Biochemist: The target is the RCK C-terminal domain of Ktr system potassium uptake protein A from Bacillus subtilis.

Target sequence: ENVLNYIDLSDEYSIVELLATRKLDSKSIIDLNVRAKYGCTILAIKHHGDICLSPAPEDIIREQDCLVIMGHKKDIKRFENEGM

Starting minibinder: SKEARKKFYENMLLLVELFLLAVKEYKKKGKYNYIKELKEDARDFVKIIKDYDPDIDIPDMEVDDKLNEEEFDKIINYANEVIDYLKEKIKEQ

The predicted pose of the binder on its target:
């Protein structure tokens, strides 16, 4: 649905590229708090083709940004369902 | 399979190498407030590697509230240790 790409790292862990929804618009990385809430790690944010690796806590997510997220497959699915 | 195992280590190597580049850039720019998040990221990489390869002999990254330049160097050294391990595992496949 909002999943643009994925890479299986192992049976349990993957990396997914997700299209940020309106719910995420204007939230900072620290406000979103994906690690604490979902156990996932944000590896990068892609904004209009520009890639920001290991984004800063104060970086702002915009709707239609691409989030590159790493985590356990169950955690990623929970983030997709509940956080987006 | 040996192909799947090699691919896992290759993917993790790429991720940690990109992470290391980001850490070095943050150190250069004096972004000390990012240190804790970067330590947590480093810990996340090794957690995934340990799940796949329980024999890894690299301790978990200690995450504290210290925000000085030496802390960047600790993260850089840790990432390089992980990189060396991953390269060795790739050669073994």
């Amino acid at each position: 649905e909002n999943v643009l790409n994925y890479i299986d790292l192992s049976d349990e862990y993957s990396i997914v590229e997700l299209l940020a929804t309106r719910k995420l618009d204007s939230k900072s990385i620290i406000d979103l708090n994906v690690r604490a809430k979902y156990g996932c790690t944000i590896l990068a944010i892609k904004h209009h083709g520009d890639i920001c690796l290991s984004p800063a806590p104060e970086d702002i997510i915009r709707e239609q940004d691409c989030l590159v997220i790493m985590g356990h497959k169950k955690d990623i699915k929970r983030f997709e369902n509940e956080g987006m | 399979s040996k192909e799947a195992r090699k691919k896992f280590y290759e993917n993790m190597l790429l991720l940690v190498e990109l992470f290391l580049l980001a850490v070095k850039e943050y150190k250069k720019k004096g972004k000390y407030n990012y240190i804790k998040e970067l330590k947590e990221d480093a810990r996340d990489f090794v957690k995934i590697i340990k799940d796949y390869d329980p024999d890894i002999d690299i301790p978990d990254m200690e995450v504290d509230d210290k925000l000085n330049e030496e802390e960047f160097d600790k993260i850089i050294n840790y990432a390089n240790e992980v990189i060396d391990y991953l390269k060795e595992k790739i050669k073994e496949q």

The structures and the effect of each substitution are inferred from computer predictions, not measured. What does Tyr26Asp do to the binder?

Structural biologist: It ranks far lower than the start. Tyr26, in helix 1, rests against target Ser54 and hydrogen-bonds to its backbone. Aspartate may be too short to do so, but the binder is no longer reliably placed.

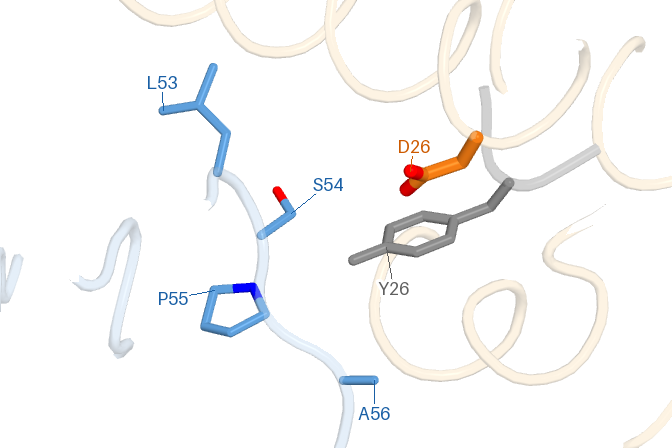
Tyr26Asp near target Ser54, with the old side chain gray, the new one orange and target residues blue. Each close-up shows one of several predicted models, with close polar atoms joined by dashes; the discussion ignores those that don't recur across predictions.

Biochemist: What about Asp51Ile, in helix 2?

Structural biologist: It scores far below the start. Asp51 lies against target Tyr13. With isoleucine the complex is too uncertain to show why.

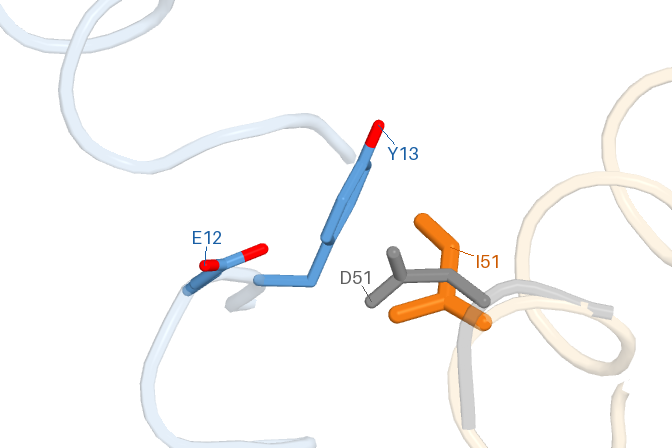
Asp51Ile beside target Glu12 and Tyr13.

Biochemist: And Tyr34Ile/Ile48Leu, in the same helix?

Structural biologist: The pair is expected to reduce affinity sharply. Tyr34 covers target Ala56 and Pro57, while Ile48 meets target Tyr13 and Met70. No dependable arrangement emerges, and either substitution could be responsible.

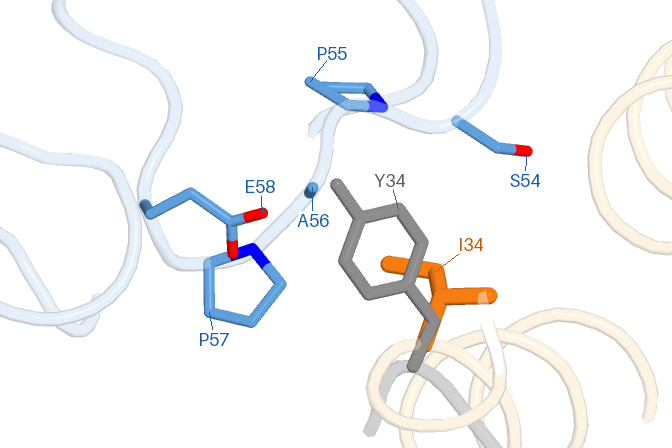
Tyr34Ile near target Ala56 and Pro57.

Biochemist: How does Asp41Asn fare?

Structural biologist: It ranks level with the start, which remains the running best. This helix 2 residue trades its salt bridge with target Arg35 for a hydrogen bond, suggesting that a neutral partner can serve here.

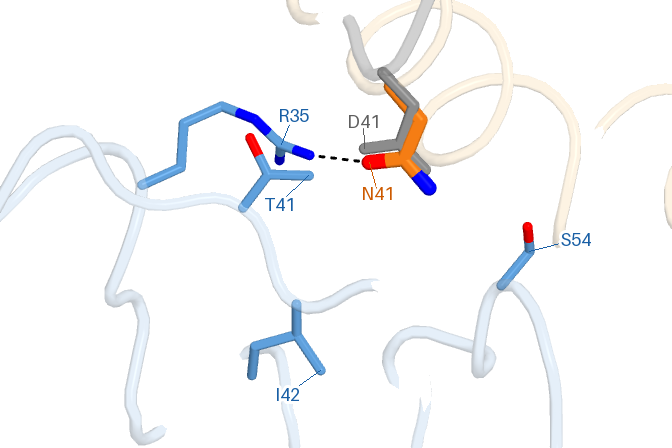
Asp41Asn beside target Arg35.

Biochemist: What happens with Ile48Val?

Structural biologist: It ranks higher and becomes the running best. Valine still touches target Tyr13 and Met70, and binder Asp44 now packs against target Thr41. The smaller side chain may let helix 2 settle better against the target's strands.

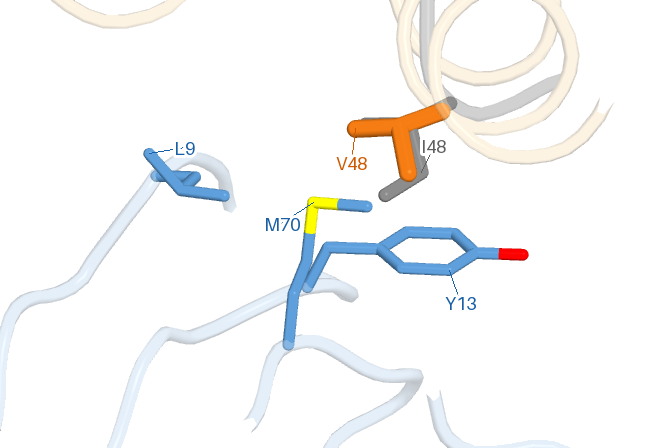
Ile48Val beside target Tyr13 and Met70.

Biochemist: On that background, Asn11Val/Leu67Asp/Glu71Asp?

Structural biologist: That design scores far below the running best. Val11, in helix 1, keeps asparagine's contact with target Leu9, but binder Glu40 loses its salt bridge to target Arg35. Binder positions 67, in a loop, and 71, in helix 3, never steadily touch the target. Replacing a leucine with a charge might disturb the binder's fold, though the effects are inseparable.

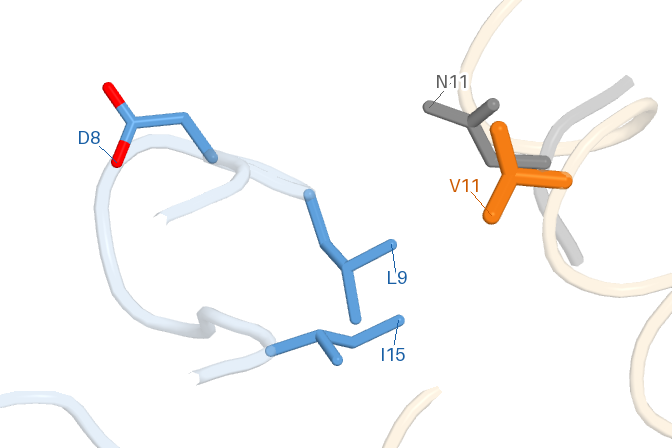
Asn11Val near target Leu9.

Biochemist: And Asn11Arg alone?

Structural biologist: Predicted affinity is about unchanged, so it is not kept. Arginine still meets target Leu9, reaches Ile7 and hydrogen-bonds to the Asp8 backbone. Binder Asn33 loses a hydrogen bond to target Glu58, perhaps offsetting those gains.

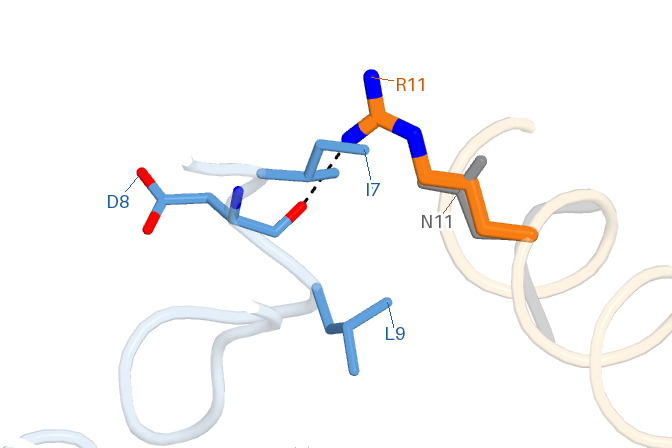
Asn11Arg beside target Ile7, Asp8 and Leu9.

Biochemist: What comes of Tyr26Asn/Asp41Glu/Val48Thr?

Structural biologist: It ranks much lower. Asn26 lets go of target Ser54, Glu41 leaves target Arg35 for Ser54, and the more polar Thr48 keeps target Tyr13 but loses Met70. Any of these shifts could contribute.

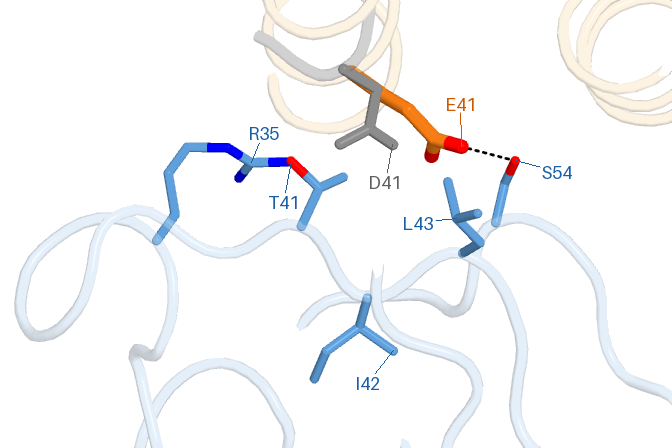
Asp41Glu near target Arg35 and Ser54.

Biochemist: How about Glu37Ser/Phe45Ile, both in helix 2?

Structural biologist: It scores about the same and is set aside. Ser37 gives up a salt bridge with target Arg35 and touches Pro57. Phe45 rests on target Leu43 and Met70, whereas Ile45 only grazes Met70. Binder Leu15 picks up target Leu43, possibly compensating.

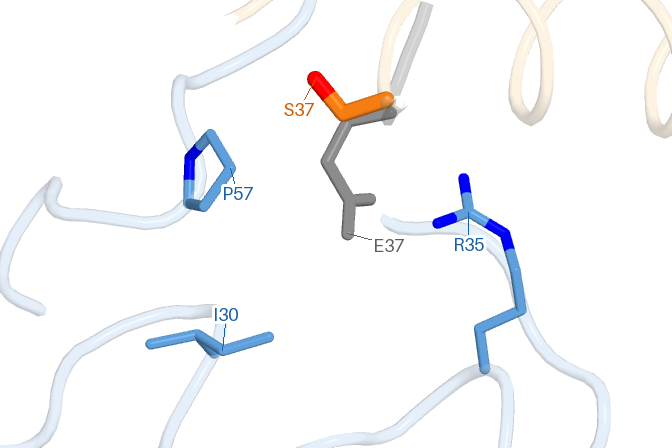
Glu37Ser near target Arg35 and Pro57.

Biochemist: And Asn11Arg/Tyr34Glu/Glu37Ser?

Structural biologist: It scores slightly above the running best and replaces it. Arg11 again adds target Ile7 and Asp8, Ser37 swaps target Arg35 for Pro57, and binder Tyr26 gains a hydrogen bond to the target's Ala56 backbone. These may just outweigh a cost at Glu34, which keeps target Ala56 but loses Pro57 and puts a negative charge where tyrosine hydrogen-bonded to Glu58.

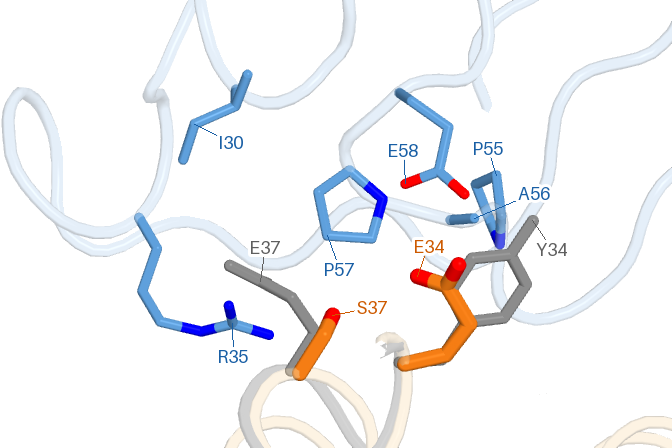
Tyr34Glu/Glu37Ser near target Ala56, Pro57 and Glu58.

Biochemist: What does Ala22Trp/Glu34Phe/Asp51Trp do?

Structural biologist: It is expected to reduce affinity. Trp22 keeps target Leu53 and hydrogen-bonds to Ser54, Phe34 spreads from target Ala56 to Cys52, and Trp51 adds target Glu12 and His72. Yet binder Arg11, Leu15 and Leu18 lose target Ile7, Leu9 and Leu53, respectively, so the bulky rings may displace helix 1.

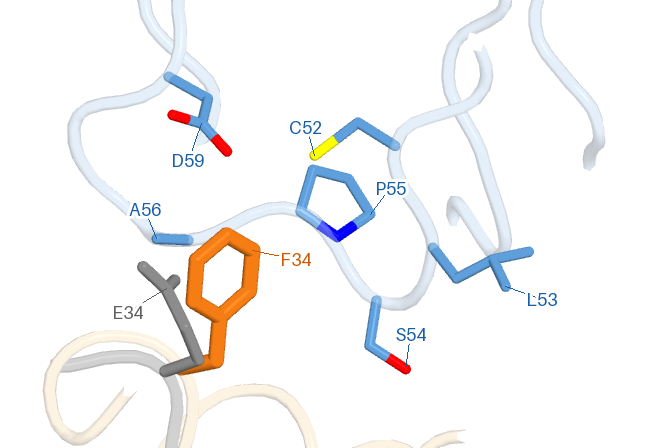
Glu34Phe near target Cys52 to Ala56, with the old binder overlaid on the new pose.

Biochemist: And Arg11Lys/Leu15Val/Ala22Trp, all in helix 1?

Structural biologist: That ranks far lower. In the running best, Arg11 and Leu15 share target Leu9, and Ala22 meets target Leu53. The variant has no trustworthy placement, leaving the cause unclear.

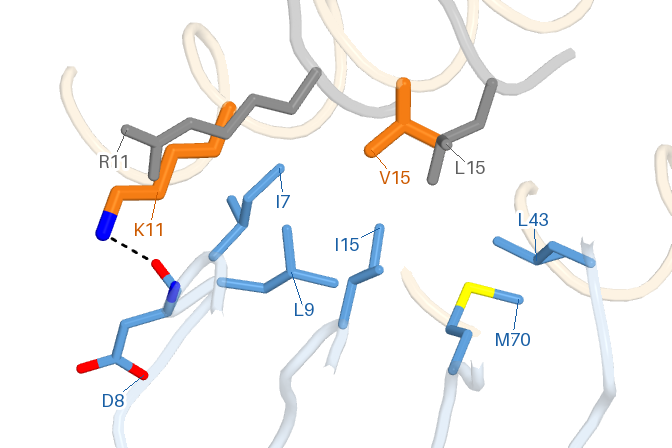
Arg11Lys/Leu15Val near target Ile7, Leu9 and Ile15.

Biochemist: How does Asp41Asn/Phe45Ile compare?

Structural biologist: It scores below the running best. The salt bridge to target Arg35 becomes a hydrogen bond, and Ile45 loses target Leu43 and only brushes Met70. Both substitutions appear in earlier neutral designs, so their costs may add up or depend on the background.

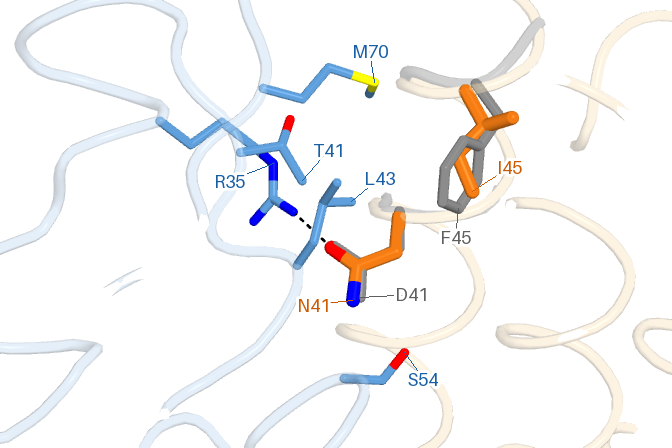
Asp41Asn/Phe45Ile near target Arg35, Leu43 and Met70.

Biochemist: What about Phe45Ile/Asp51Ile?

Structural biologist: Predicted affinity falls steeply. Ile51 still meets target Tyr13, but Ile45 hardly reaches target Leu43 or Met70, and helix 1 loses contacts with target Leu9 and Ser10. Given its earlier result alone, Asp51Ile is the likelier cause.

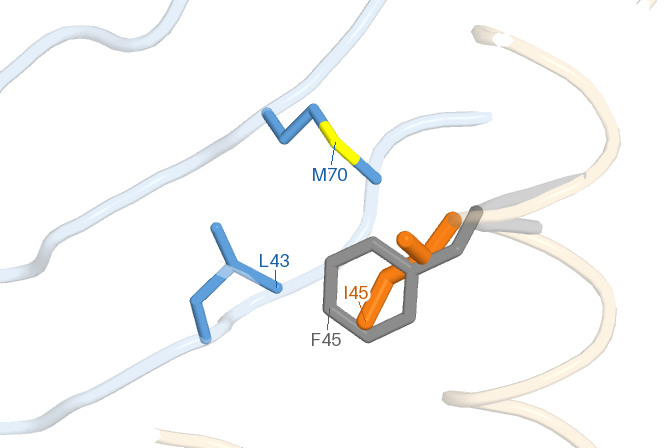
Phe45Ile beside target Leu43 and Met70.

Biochemist: And Phe19Leu/Ala22Val, in helix 1?

Structural biologist: It ranks much lower. Binder position 19 skims target Ser54 either way. Val22 shifts from target Leu53 to Ser54, and binder Leu18 also loses Leu53, hinting at little room beyond alanine.

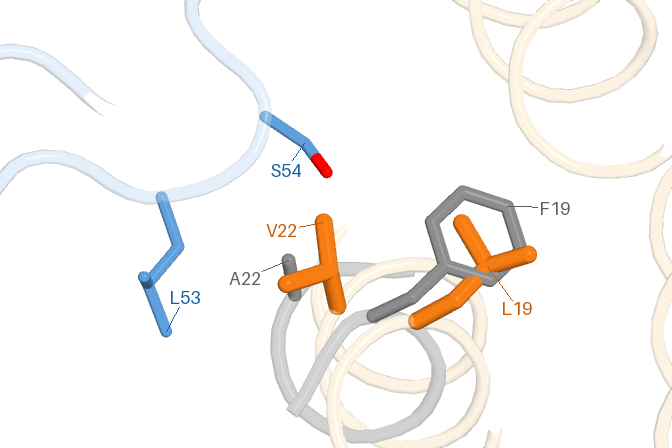
Phe19Leu/Ala22Val beside target Leu53 and Ser54.

Biochemist: What does Glu40Leu do, in helix 2?

Structural biologist: The ranking hardly moves, and Glu40 stays. Leucine forfeits the salt bridge but still leans on target Arg35, whose charge binder Asp41 and Asp44 may balance well enough.

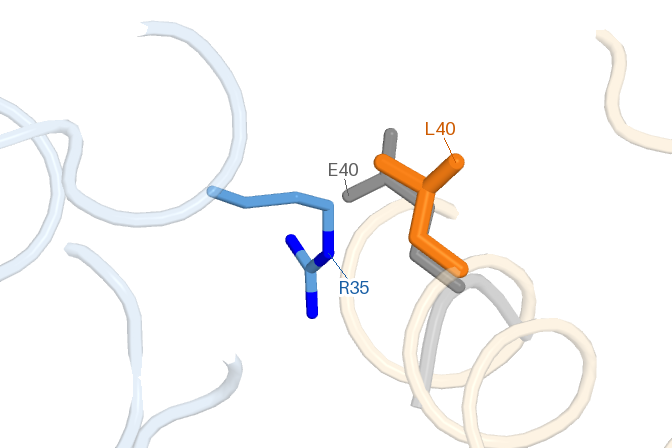
Glu40Leu beside target Arg35.

Biochemist: And Asp60Val?

Structural biologist: It scores level with the running best and is not adopted. Neither side chain in this binder loop makes lasting contact with the target.

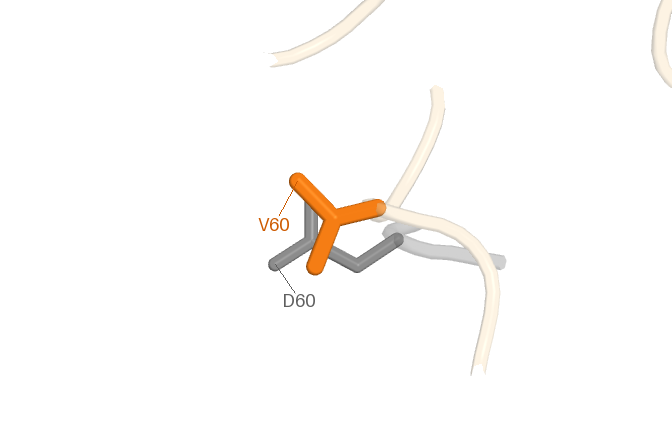
Asp60Val, with no target residue close enough to draw.

Biochemist: How does Tyr26Lys/Phe45Ile fare?

Structural biologist: It is expected to enhance affinity and becomes the running best. Lysine keeps the packing and backbone hydrogen bond at target Ser54, probably thanks to its length, but drops the bond to Ala56. Ile45 only grazes target Met70, while binder Leu15 moves from target Leu9 and Ile15 to Leu43. Binder Asn33 regains target Glu58, and binder Asp44 adds packing against target Arg35. Neither substitution can be credited alone.

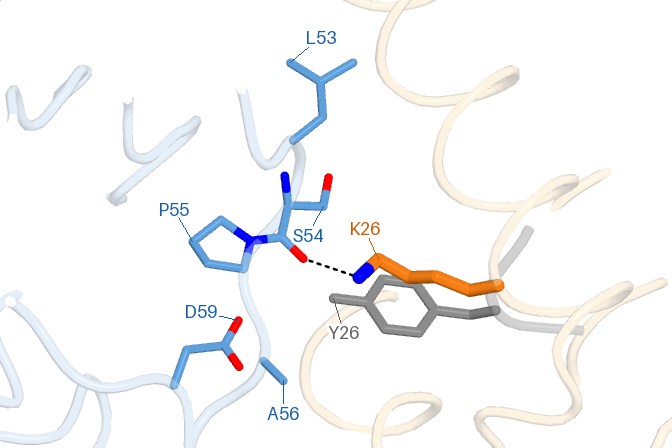
Tyr26Lys near target Ser54 and Ala56.

Biochemist: And Ala22Val/Val48Phe?

Structural biologist: It scores far below the running best. Ala22 fits against target Leu53, and Val48 against target Tyr13 and Met70. Larger side chains may crowd these spots, but the modelled complex is too uncertain to tell.

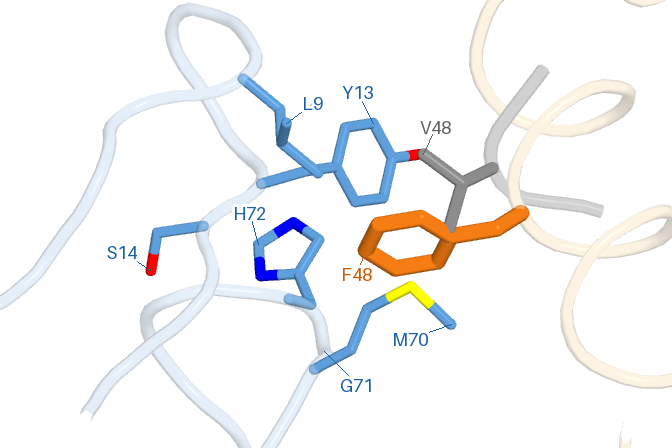
Val48Phe near target Tyr13 and Met70.

Biochemist: Which design ranks highest overall?

Structural biologist: The one carrying Asn11Arg/Tyr26Lys/Tyr34Glu/Glu37Ser/Phe45Ile/Ile48Val, which ranks far higher than the start and has a confidently predicted interface.

Its sequence is: SKEARKKFYERMLLLVELFLLAVKEKKKKGKYNEIKSLKEDARDIVKVIKDYDPDIDIPDMEVDDKLNEEEFDKIINYANEVIDYLKEKIKEQ

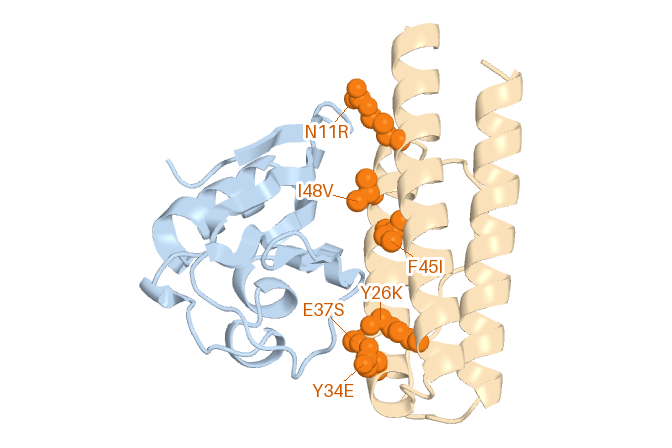
The final complex, with the target pale blue, the binder pale orange and side chains that differ from the start as orange spheres.

Biochemist: So what does this target want from a binder?

Structural biologist: The predictions favor two helices combining nonpolar packing with polar anchors. In helix 1, Phe8, Arg11 and Met12 gather around target Leu9, Leu15 covers target Leu43, and a small Ala22 meets target Leu53. Binder position 26 seems to need a long hydrogen-bond donor, lysine or tyrosine, to reach the target's Ser54 backbone.

In helix 2, they favor acidic residues facing target Arg35, with aspartate at 41 and 44, although the charge at 40 appears dispensable. A compact, nonpolar Val48 suits target Tyr13 and Met70, and Asp51 hydrogen-bonds to that tyrosine.

They disfavor aspartate at binder position 26 and isoleucine at 51. Enlarging binder position 22 or putting a bulky ring at 48 also looks unfavorable, though that evidence comes only from combined substitutions.